Designing a nanobody against Lysobacter capsici TolA

Target sequence, TolA: MTAHLAPTLDFDQARSAGPDPALFAAYEQALQRQIRAHWSAPTLPREAFCRLYIRQLPGGQVIATEVRPPCAFDAAAKRSLESAVLKAQPLAYEGFEALFSRSIVLTIRAGER

Starting binder, a 119-residue nanobody (VHH): QVKLQESGGGLVQPGESLTLSCAVSVRLSIFNIVGWYRQAPGKQREMVASILSTGATAYLDSVKGRFTVSRDNTKNTVKLQMNSLKPEDTAIYYCNAEFSFVIEDYEYWGQGTQVTVSS

The predicted pose of the binder on its target:
Amino acid sequence: MTAHLAPTLDFDQARSAGPDPALFAAYEQALQRQIRAHWSAPTLPREAFCRLYIRQLPGGQVIATEVRPPCAFDAAAKRSLESAVLKAQPLAYEGFEALFSRSIVLTIRAGER
Amino acid sequence: QVKLQESGGGLVQPGESLTLSCAVSVRLSIFNIVGWYRQAPGKQREMVASILSTGATAYLDSVKGRFTVSRDNTKNTVKLQMNSLKPEDTAIYYCNAEFSFVIEDYEYWGQGTQVTVSS
């Protein structure tokens, strides 16, 4: 009854009992690096942040991406971020297959390198 | 089981203040993003204020300068200080908690607390 357990698990506890926490952190870091390599955040406060939704296929091909609230970016920054996701594909996949999801949400901060 | 419980709503006059509180049943620090959404009758739910674990905030433009969101990880509470309330702020206010990186849809909501600002 694995589906019954997933809605009731503490997220931190599920991460401890399931996928390697270090691998989970490495996956986020790889995605962040790829996207940021194609994105610059001109003229935003360093602490400004935005939520980024990504739908993808196995192998890291991006089907759709959009920014979602909360988001402190102006319209131009939102568009450039969505464009950066498209330019970054294929997103990290090899070595992360156990963590793969069609739907990813990332938080992007303007002041990161 | 994660539970979020809002309190502090009520009926107030324009210009008055309210403090909303959200008690979180688990360590608040596990959530990277917490905050408040609201929904007025006949309207879509909208983000009001959010705060990251880093302290960075985001606000709906119409409440900026009047509302302040905060989180207290030692008390496992999220607060919304609402000053200079207007009739347009009348809504059900919902506490929300999320993670910064999500590969499964885990988001948590309270049941809501009514704020009514008389005209």
């Amino acid at each position: 009854m694995t589906a019954h357990l997933a809605p009731t698990l503490d997220f931190d506890q599920a991460r401890s009992a399931g996928p390697d926490p270090a691998l989970f952190a490495a996956y986020e870091q790889a995605l962040q690096r790829q996207i940021r390599a194609h994105w610059s955040a001109p003229t935003l406060p360093r602490e400004a942040f935005c939520r980024l939704y990504i739908r993808q296929l196995p192998g890291g091909q991006v089907i759709a991406t959009e920014v979602r609230p909360p988001c402190a970016f102006d319209a131009a920054a939102k568009r450039s971020l969505e464009s950066a996701v498209l330019k970054a594909q294929p997103l990290a996949y090899e070595g992360f297959e156990a963590l793969f999801s069609r739907s990813i949400v990332l938080t992007i901060r303007a002041g990161e390198r | 089981q994660v539970k979020l419980q809002e309190s502090g709503g009520g009926l107030v006059q324009p210009g008055e203040s309210l403090t909303l509180s959200c008690a979180v049943s688990v360590r608040l620090s596990i959530f990277n993003i917490v905050g408040w959404y609201r929904q007025a009758p006949g309207k879509q739910r909208e983000m009001v204020a959010s705060i990251l674990s880093t302290g960075a905030t985001a606000y709906l433009d119409s409440v900026k300068g009047r509302f302040t969101v905060s989180r207290d990880n030692t008390k496992n509470t999220v607060k919304l200080q609402m000053n200079s309330l207007k009739p347009e702020d009348t809504a059900i206010y919902y506490c929300n908690a999320e993670f910064s990186f999500v590969i499964e849809d885990y988001e948590y909501w309270g049941q809501g607390t009514q704020v009514t600002v008389s005209s």

The site on TolA includes a helical patch (F24, Y27, E28, L31, L99), strand residues (F49, R51, S103 through T107, R109) and loop residues such as P70 and S101. The binder's CDR3 pairs backbone to backbone with target V105 and T107 and reaches the helical patch, while CDR2 lies against target F49, P70 and R109. Numbering runs sequentially along each chain, without an antibody scheme, and all mutations are in the binder.

Nothing here is measured: every structure and outcome is a computed prediction. The starting binder is the first lead.

Candidate 1. What is S50->N/F101->L/Y106->R likely to do to binding? Result: Likely diminish it greatly. In the current lead, binder S50 in CDR2 rests on target P70. In CDR3, F101 nestles among target F24, Y27, E28, L31, I104 and L106, while Y106 grazes target A6. The variant has no dependable pose. Losing the buried aromatic ring is a plausible cause, but the three mutations cannot be separated here.

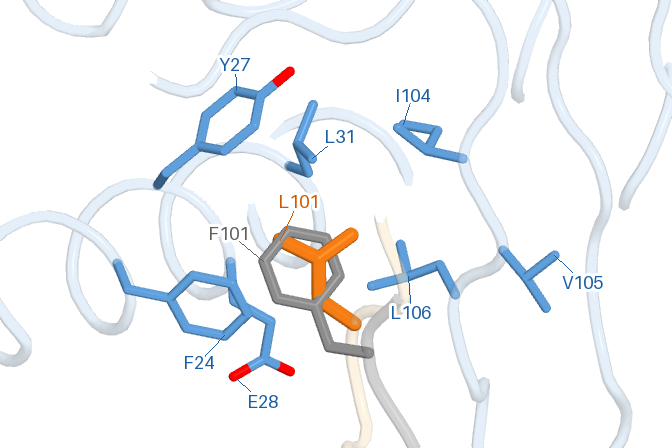
F101->L beside target F24, Y27, L31 and L106, with the old side chain gray, the new one orange and target residues blue. Only one of the repeated predictions is pictured each time, with dashes for its possible hydrogen bonds; the discussion ignores those that don't recur across predictions.

Candidate 2. Does V26->R weaken or strengthen the predicted association with the target? Result: It weakens it sharply. Binder V26 in CDR1 only brushes target D10. An arginine might in principle pair with that acid, but the variant cannot be placed reliably, and so faint an original contact does not explain the loss.

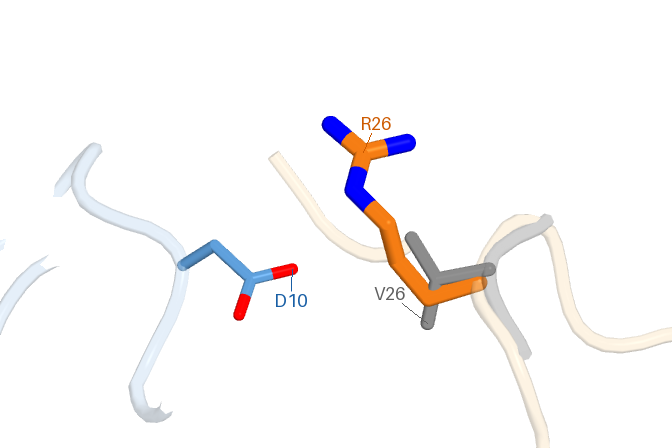
V26->R near target D10, with the variant laid onto the earlier design's pose.

Candidate 3. True or false: I30->T/T57->I/I103->W is predicted to strengthen binding. Result: False; predicted binding gets weaker. Binder I30 (CDR1) and T57 (CDR2) only skim target D10 and F49, respectively. Binder I103 (CDR3) does more, packing against target F24 and L99 and making a backbone hydrogen bond to target S101. Tryptophan may be too bulky there, though with three mutations and an uncertain pose that remains a guess.

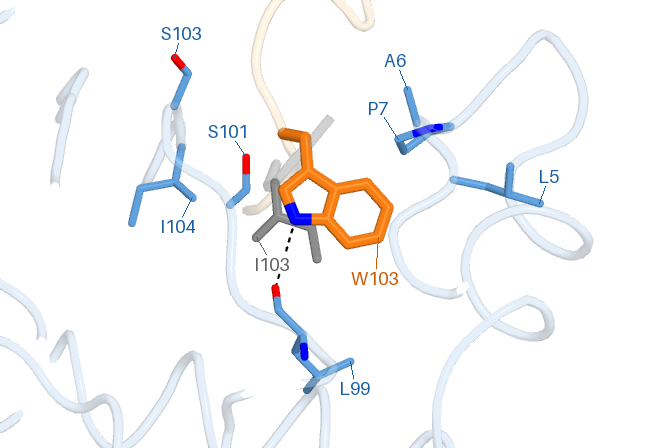
I103->W with target L99, S101, S103 and I104.

Candidate 4. Does I103->P do anything to predicted binding at all? Result: Yes, it weakens it severely. No trustworthy pose emerges. Proline lacks a backbone NH and restricts the chain's shape, so it may disrupt both the hydrogen bond to target S101 and the strand pairing at neighboring binder V102.

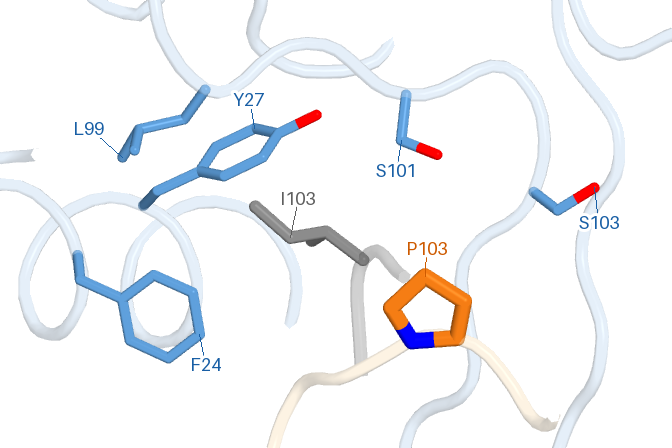
I103->P near target F24, L99 and S101, with the variant laid onto the earlier design's pose.

Candidate 5. How does T54->D stack up against the current lead on predicted binding? Result: Roughly level. Binder T54 in CDR2 leans on target R109, and aspartate turns that contact into a salt bridge. Elsewhere, binder Y106 gains target P7 while binder I33 loses target T107. The charge pair brings no net benefit, perhaps because water competes for it, and the mutation is not kept.

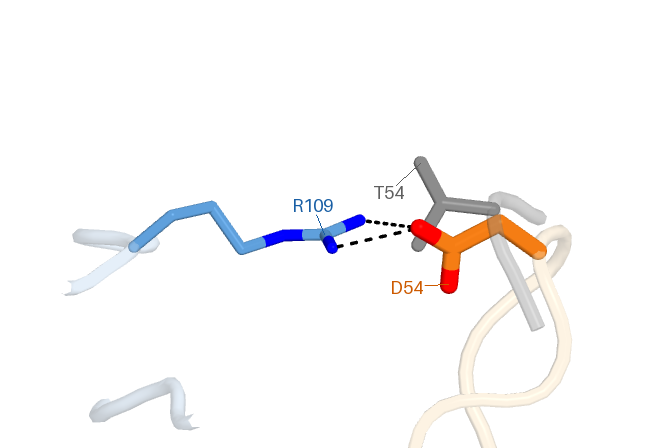
T54->D beside target R109.

Candidate 6. How does predicted affinity change with T54->Q? Result: It holds about steady. Glutamine lies against target R109 as threonine does, and a salt bridge appears between binder R27 and target D10. Position 54 seems indifferent among these polar side chains. The starting design remains the current lead.

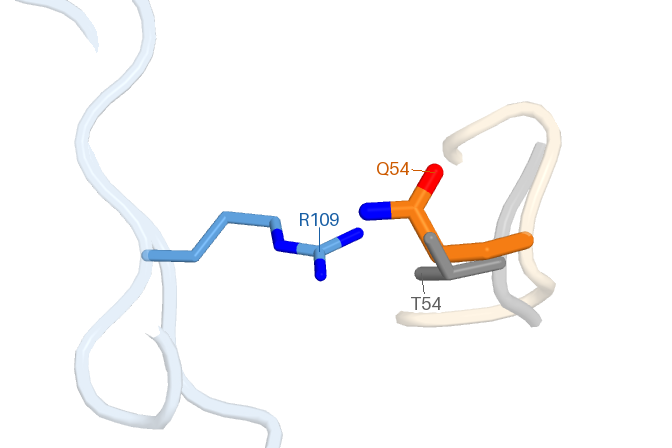
T54->Q beside target R109.

Candidate 7. What is I103->Y likely to do to binding? Result: Likely diminish it. Isoleucine's fit against target F24 and L99 gives way to an unresolved pose. Together with the tryptophan variant, this suggests that the spot accommodates large aromatic rings poorly.

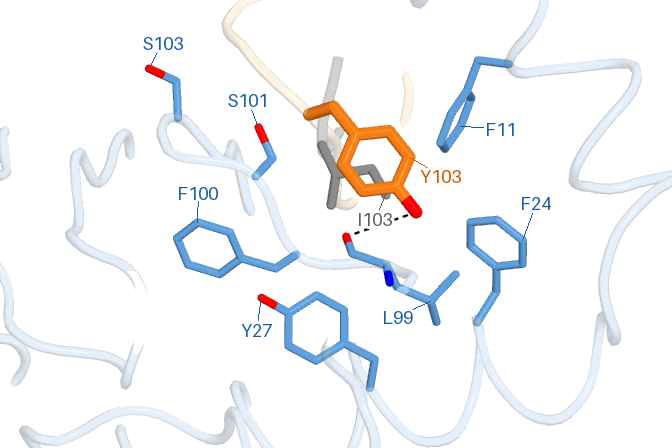
I103->Y among target F24, Y27, L99 and S101.

Candidate 8. Does Y106->R weaken or strengthen the modelled association? Result: It strengthens it, and this variant becomes the current lead. The CDR3 tyrosine hardly reaches target A6, and arginine hardly reaches target A14, so direct contacts do not account for the gain. Since this mutation helps alone, the loss in candidate 1 probably comes from S50->N, F101->L or the combination.

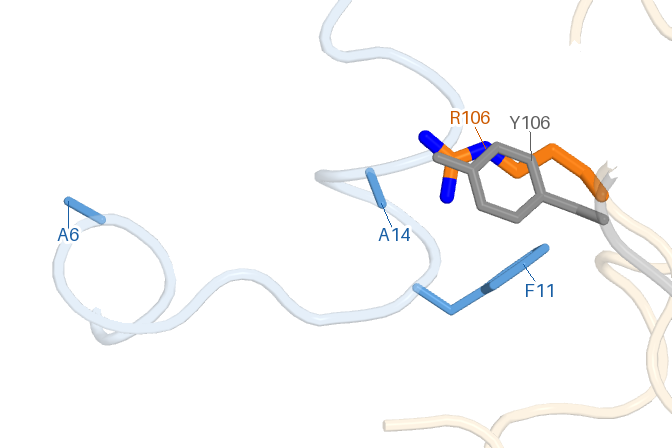
Y106->R with target A6, F11 and A14.

Candidate 9. True or false: I103->V strengthens predicted binding. Result: False; it is predicted to weaken. In the current lead, binder I103 touches target F24, Y27 and L99. Valine keeps F24 and the backbone hydrogen bond to target S101, against which it also packs, but loses Y27 and L99. One carbon shorter, it apparently fills this hydrophobic corner less well.

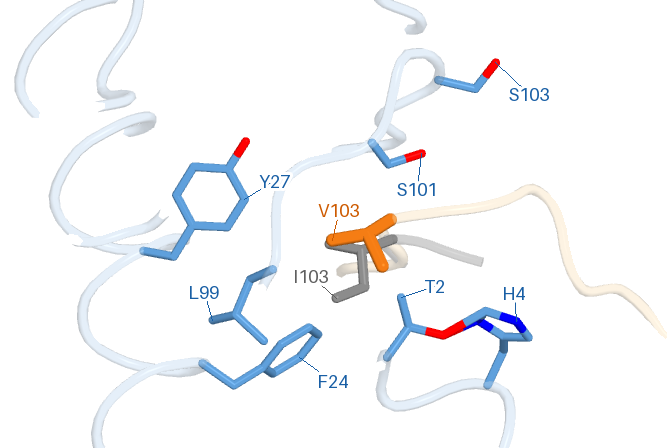
I103->V among target F24, Y27, L99 and S101.

Candidate 10. Does F101->N have any effect on predicted binding? Result: Yes, it weakens it. The phenylalanine contacts target F24, Y27, E28, L31 and L106, whereas asparagine retains only F24. The binder shifts, bringing its V102 against target Y27 and E28, and binder F99 and S100 lose their backbone hydrogen bonds to target R51. A small polar amide seems a poor substitute for a ring in this largely hydrophobic pocket.

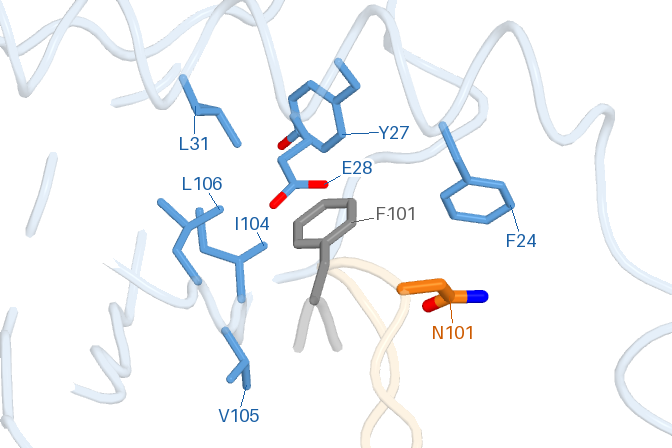
F101->N among target F24, Y27, E28, L31 and L106.

Candidate 11. How does S53->R/A58->Q/R106->D compare with the current lead on predicted binding? Result: It falls behind. Binder position 53 in CDR2 makes no lasting contact either way. Nearby, A58 touches only target F49, while glutamine hydrogen-bonds to the backbone of target F49, C71 and A72 and packs against P70. Binder D106 just brushes target R15. Giving up the helpful R106 may outweigh the new bonds, but no mutation is isolated.

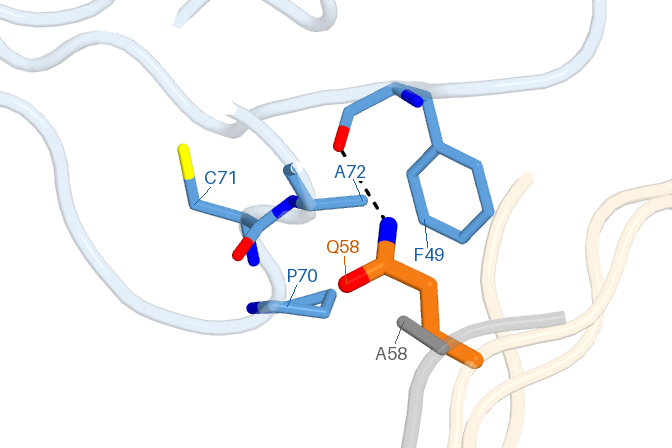
A58->Q with target F49, P70, C71 and A72.

Candidate 12. What happens to predicted affinity with F31->L/L52->F/T54->Y? Result: It falls steeply. Binder F31 in CDR1 has no stable target contact, while in CDR2, L52 sits on target F49 and R109, and T54 now only grazes R109. The variant finds no convincing pose. Two new rings may crowd CDR2, or losing F31 may alter the shape of CDR1.

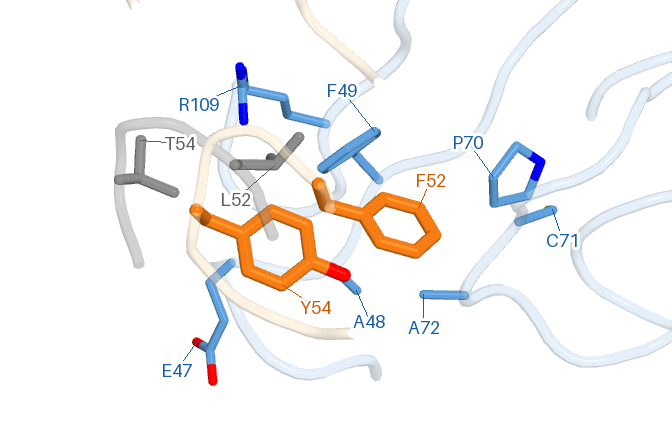
L52->F and T54->Y near target E47, F49, P70 and R109.

Candidate 13. What is F101->G likely to do to binding? Result: Likely diminish it drastically. Glycine removes the whole side chain from the pocket around target F24, Y27 and L31 and makes the backbone more flexible. The model no longer places the binder with any assurance, which supports reading F101 as an anchor.

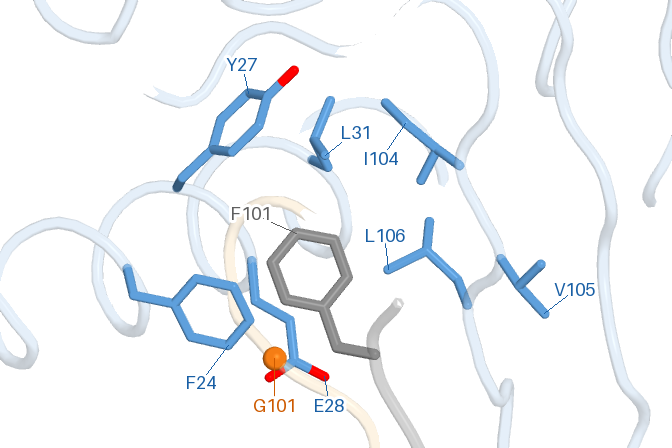
F101->G among target F24, Y27, L31 and L106, with the variant laid onto the earlier design's pose.

Candidate 14. Does I30->Q/E98->S/I103->L weaken or strengthen the computed association? Result: It strengthens it, and all three mutations pass into the new lead. Binder Q30 packs on target F11, as I30 does in the previous lead. Binder L103 preserves isoleucine's contacts with target F24, Y27, L99 and S101. In CDR3, E98->S gives up a salt bridge to target R51, but the pose shifts and binder E107 forms one instead. Binder I33 gains target P70, while binder S100 loses its hydrogen bond to R51. The altered seating may help, though no single mutation can take the credit.

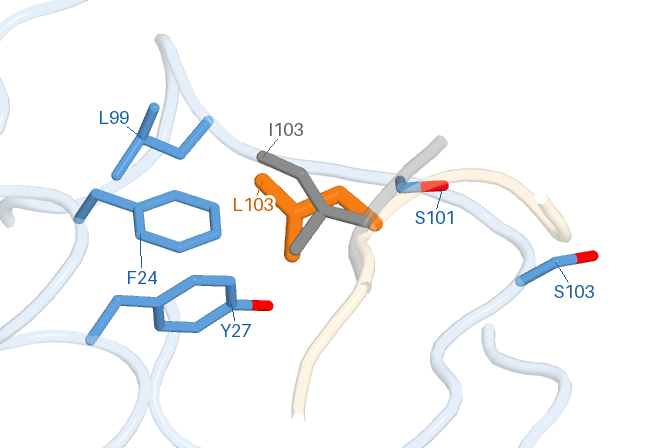
I103->L among target F24, Y27, L99 and S101.

Candidate 15. True or false: A58->Q/F101->N/L103->V improves predicted binding. Result: False; predicted binding declines. Binder Q58 again bonds to the target backbone, at F49 and A72. However, binder N101 keeps only target F24 from the pocket, V103 loses target L99 and the hydrogen bond to target S101, and binder S100 comes unpaired from target T107. F101->N and valine at 103 each hurt alone earlier, so they are the likelier causes.

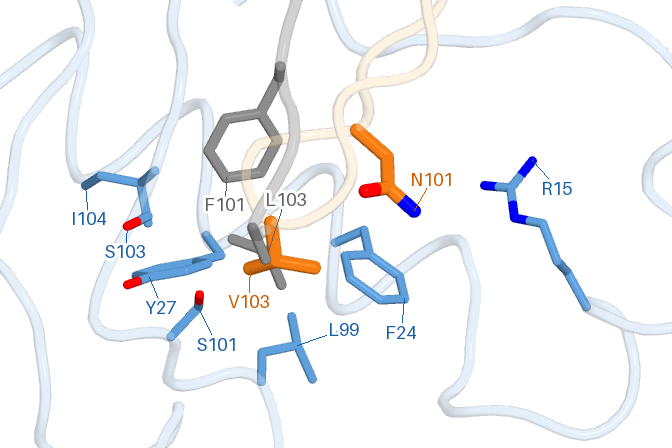
L103->V and F101->N near target F24, Y27, L99 and I104.

Candidate 16. Does E107->R do anything to predicted binding? Result: Yes, it strengthens it, and the mutation is kept. This CDR3 glutamate forms a salt bridge with target R51. Arginine instead puts a like charge near R51 and hydrogen-bonds to the backbone of target P69. Binder S98 now hydrogen-bonds to R51 and binder I33 regains target T107, while binder L103 trades target Y27 and L99 for packing on target S101. The new hydrogen bonds may outweigh the repulsion expected from charge alone.

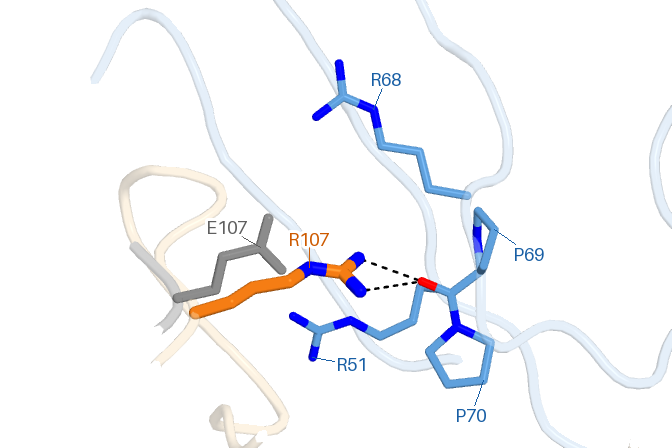
E107->R with target R51, R68, P69 and P70.

Candidate 16 is the best design overall. It carries I30->Q/E98->S/I103->L/Y106->R/E107->R, has a confidently modelled interface and is predicted to bind far better than the start.

Final sequence: QVKLQESGGGLVQPGESLTLSCAVSVRLSQFNIVGWYRQAPGKQREMVASILSTGATAYLDSVKGRFTVSRDNTKNTVKLQMNSLKPEDTAIYYCNASFSFVLEDRRYWGQGTQVTVSS

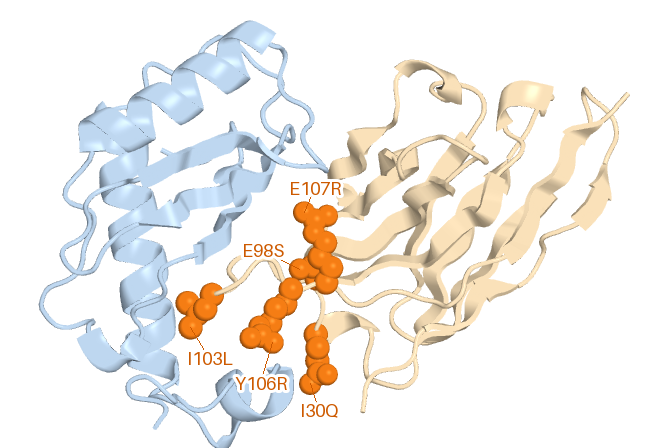
The final complex, with the target pale blue, the binder pale orange and side chains that differ from the start as orange spheres.

What does this target want from a binder? The predictions favor a CDR3 that pairs through S100 and V102 with target T107 and V105 and sets F101 into the pocket of target F24, Y27, E28, L31, I104 and L106. At binder position 103 they favor a medium aliphatic side chain, isoleucine or leucine, against target F24. Binder I33, M47, S50, L52, A56 and A58 supply the supporting packing around target F49 and P70, while position 54 accepts threonine, aspartate or glutamine.

Arginine is favored at binder positions 106 and 107. In the final model, target R51 is met by hydrogen bonds from binder S98 and the F99 backbone, and by a salt bridge from binder D105, which also pairs with target R68.

The predictions argue against asparagine or glycine at binder position 101, against proline, valine or large aromatics at 103, and against arginine at 26. They also caution against judging a design by its salt bridges, since adding one at position 54 changes little and replacing the one at 107 improves the computed binding.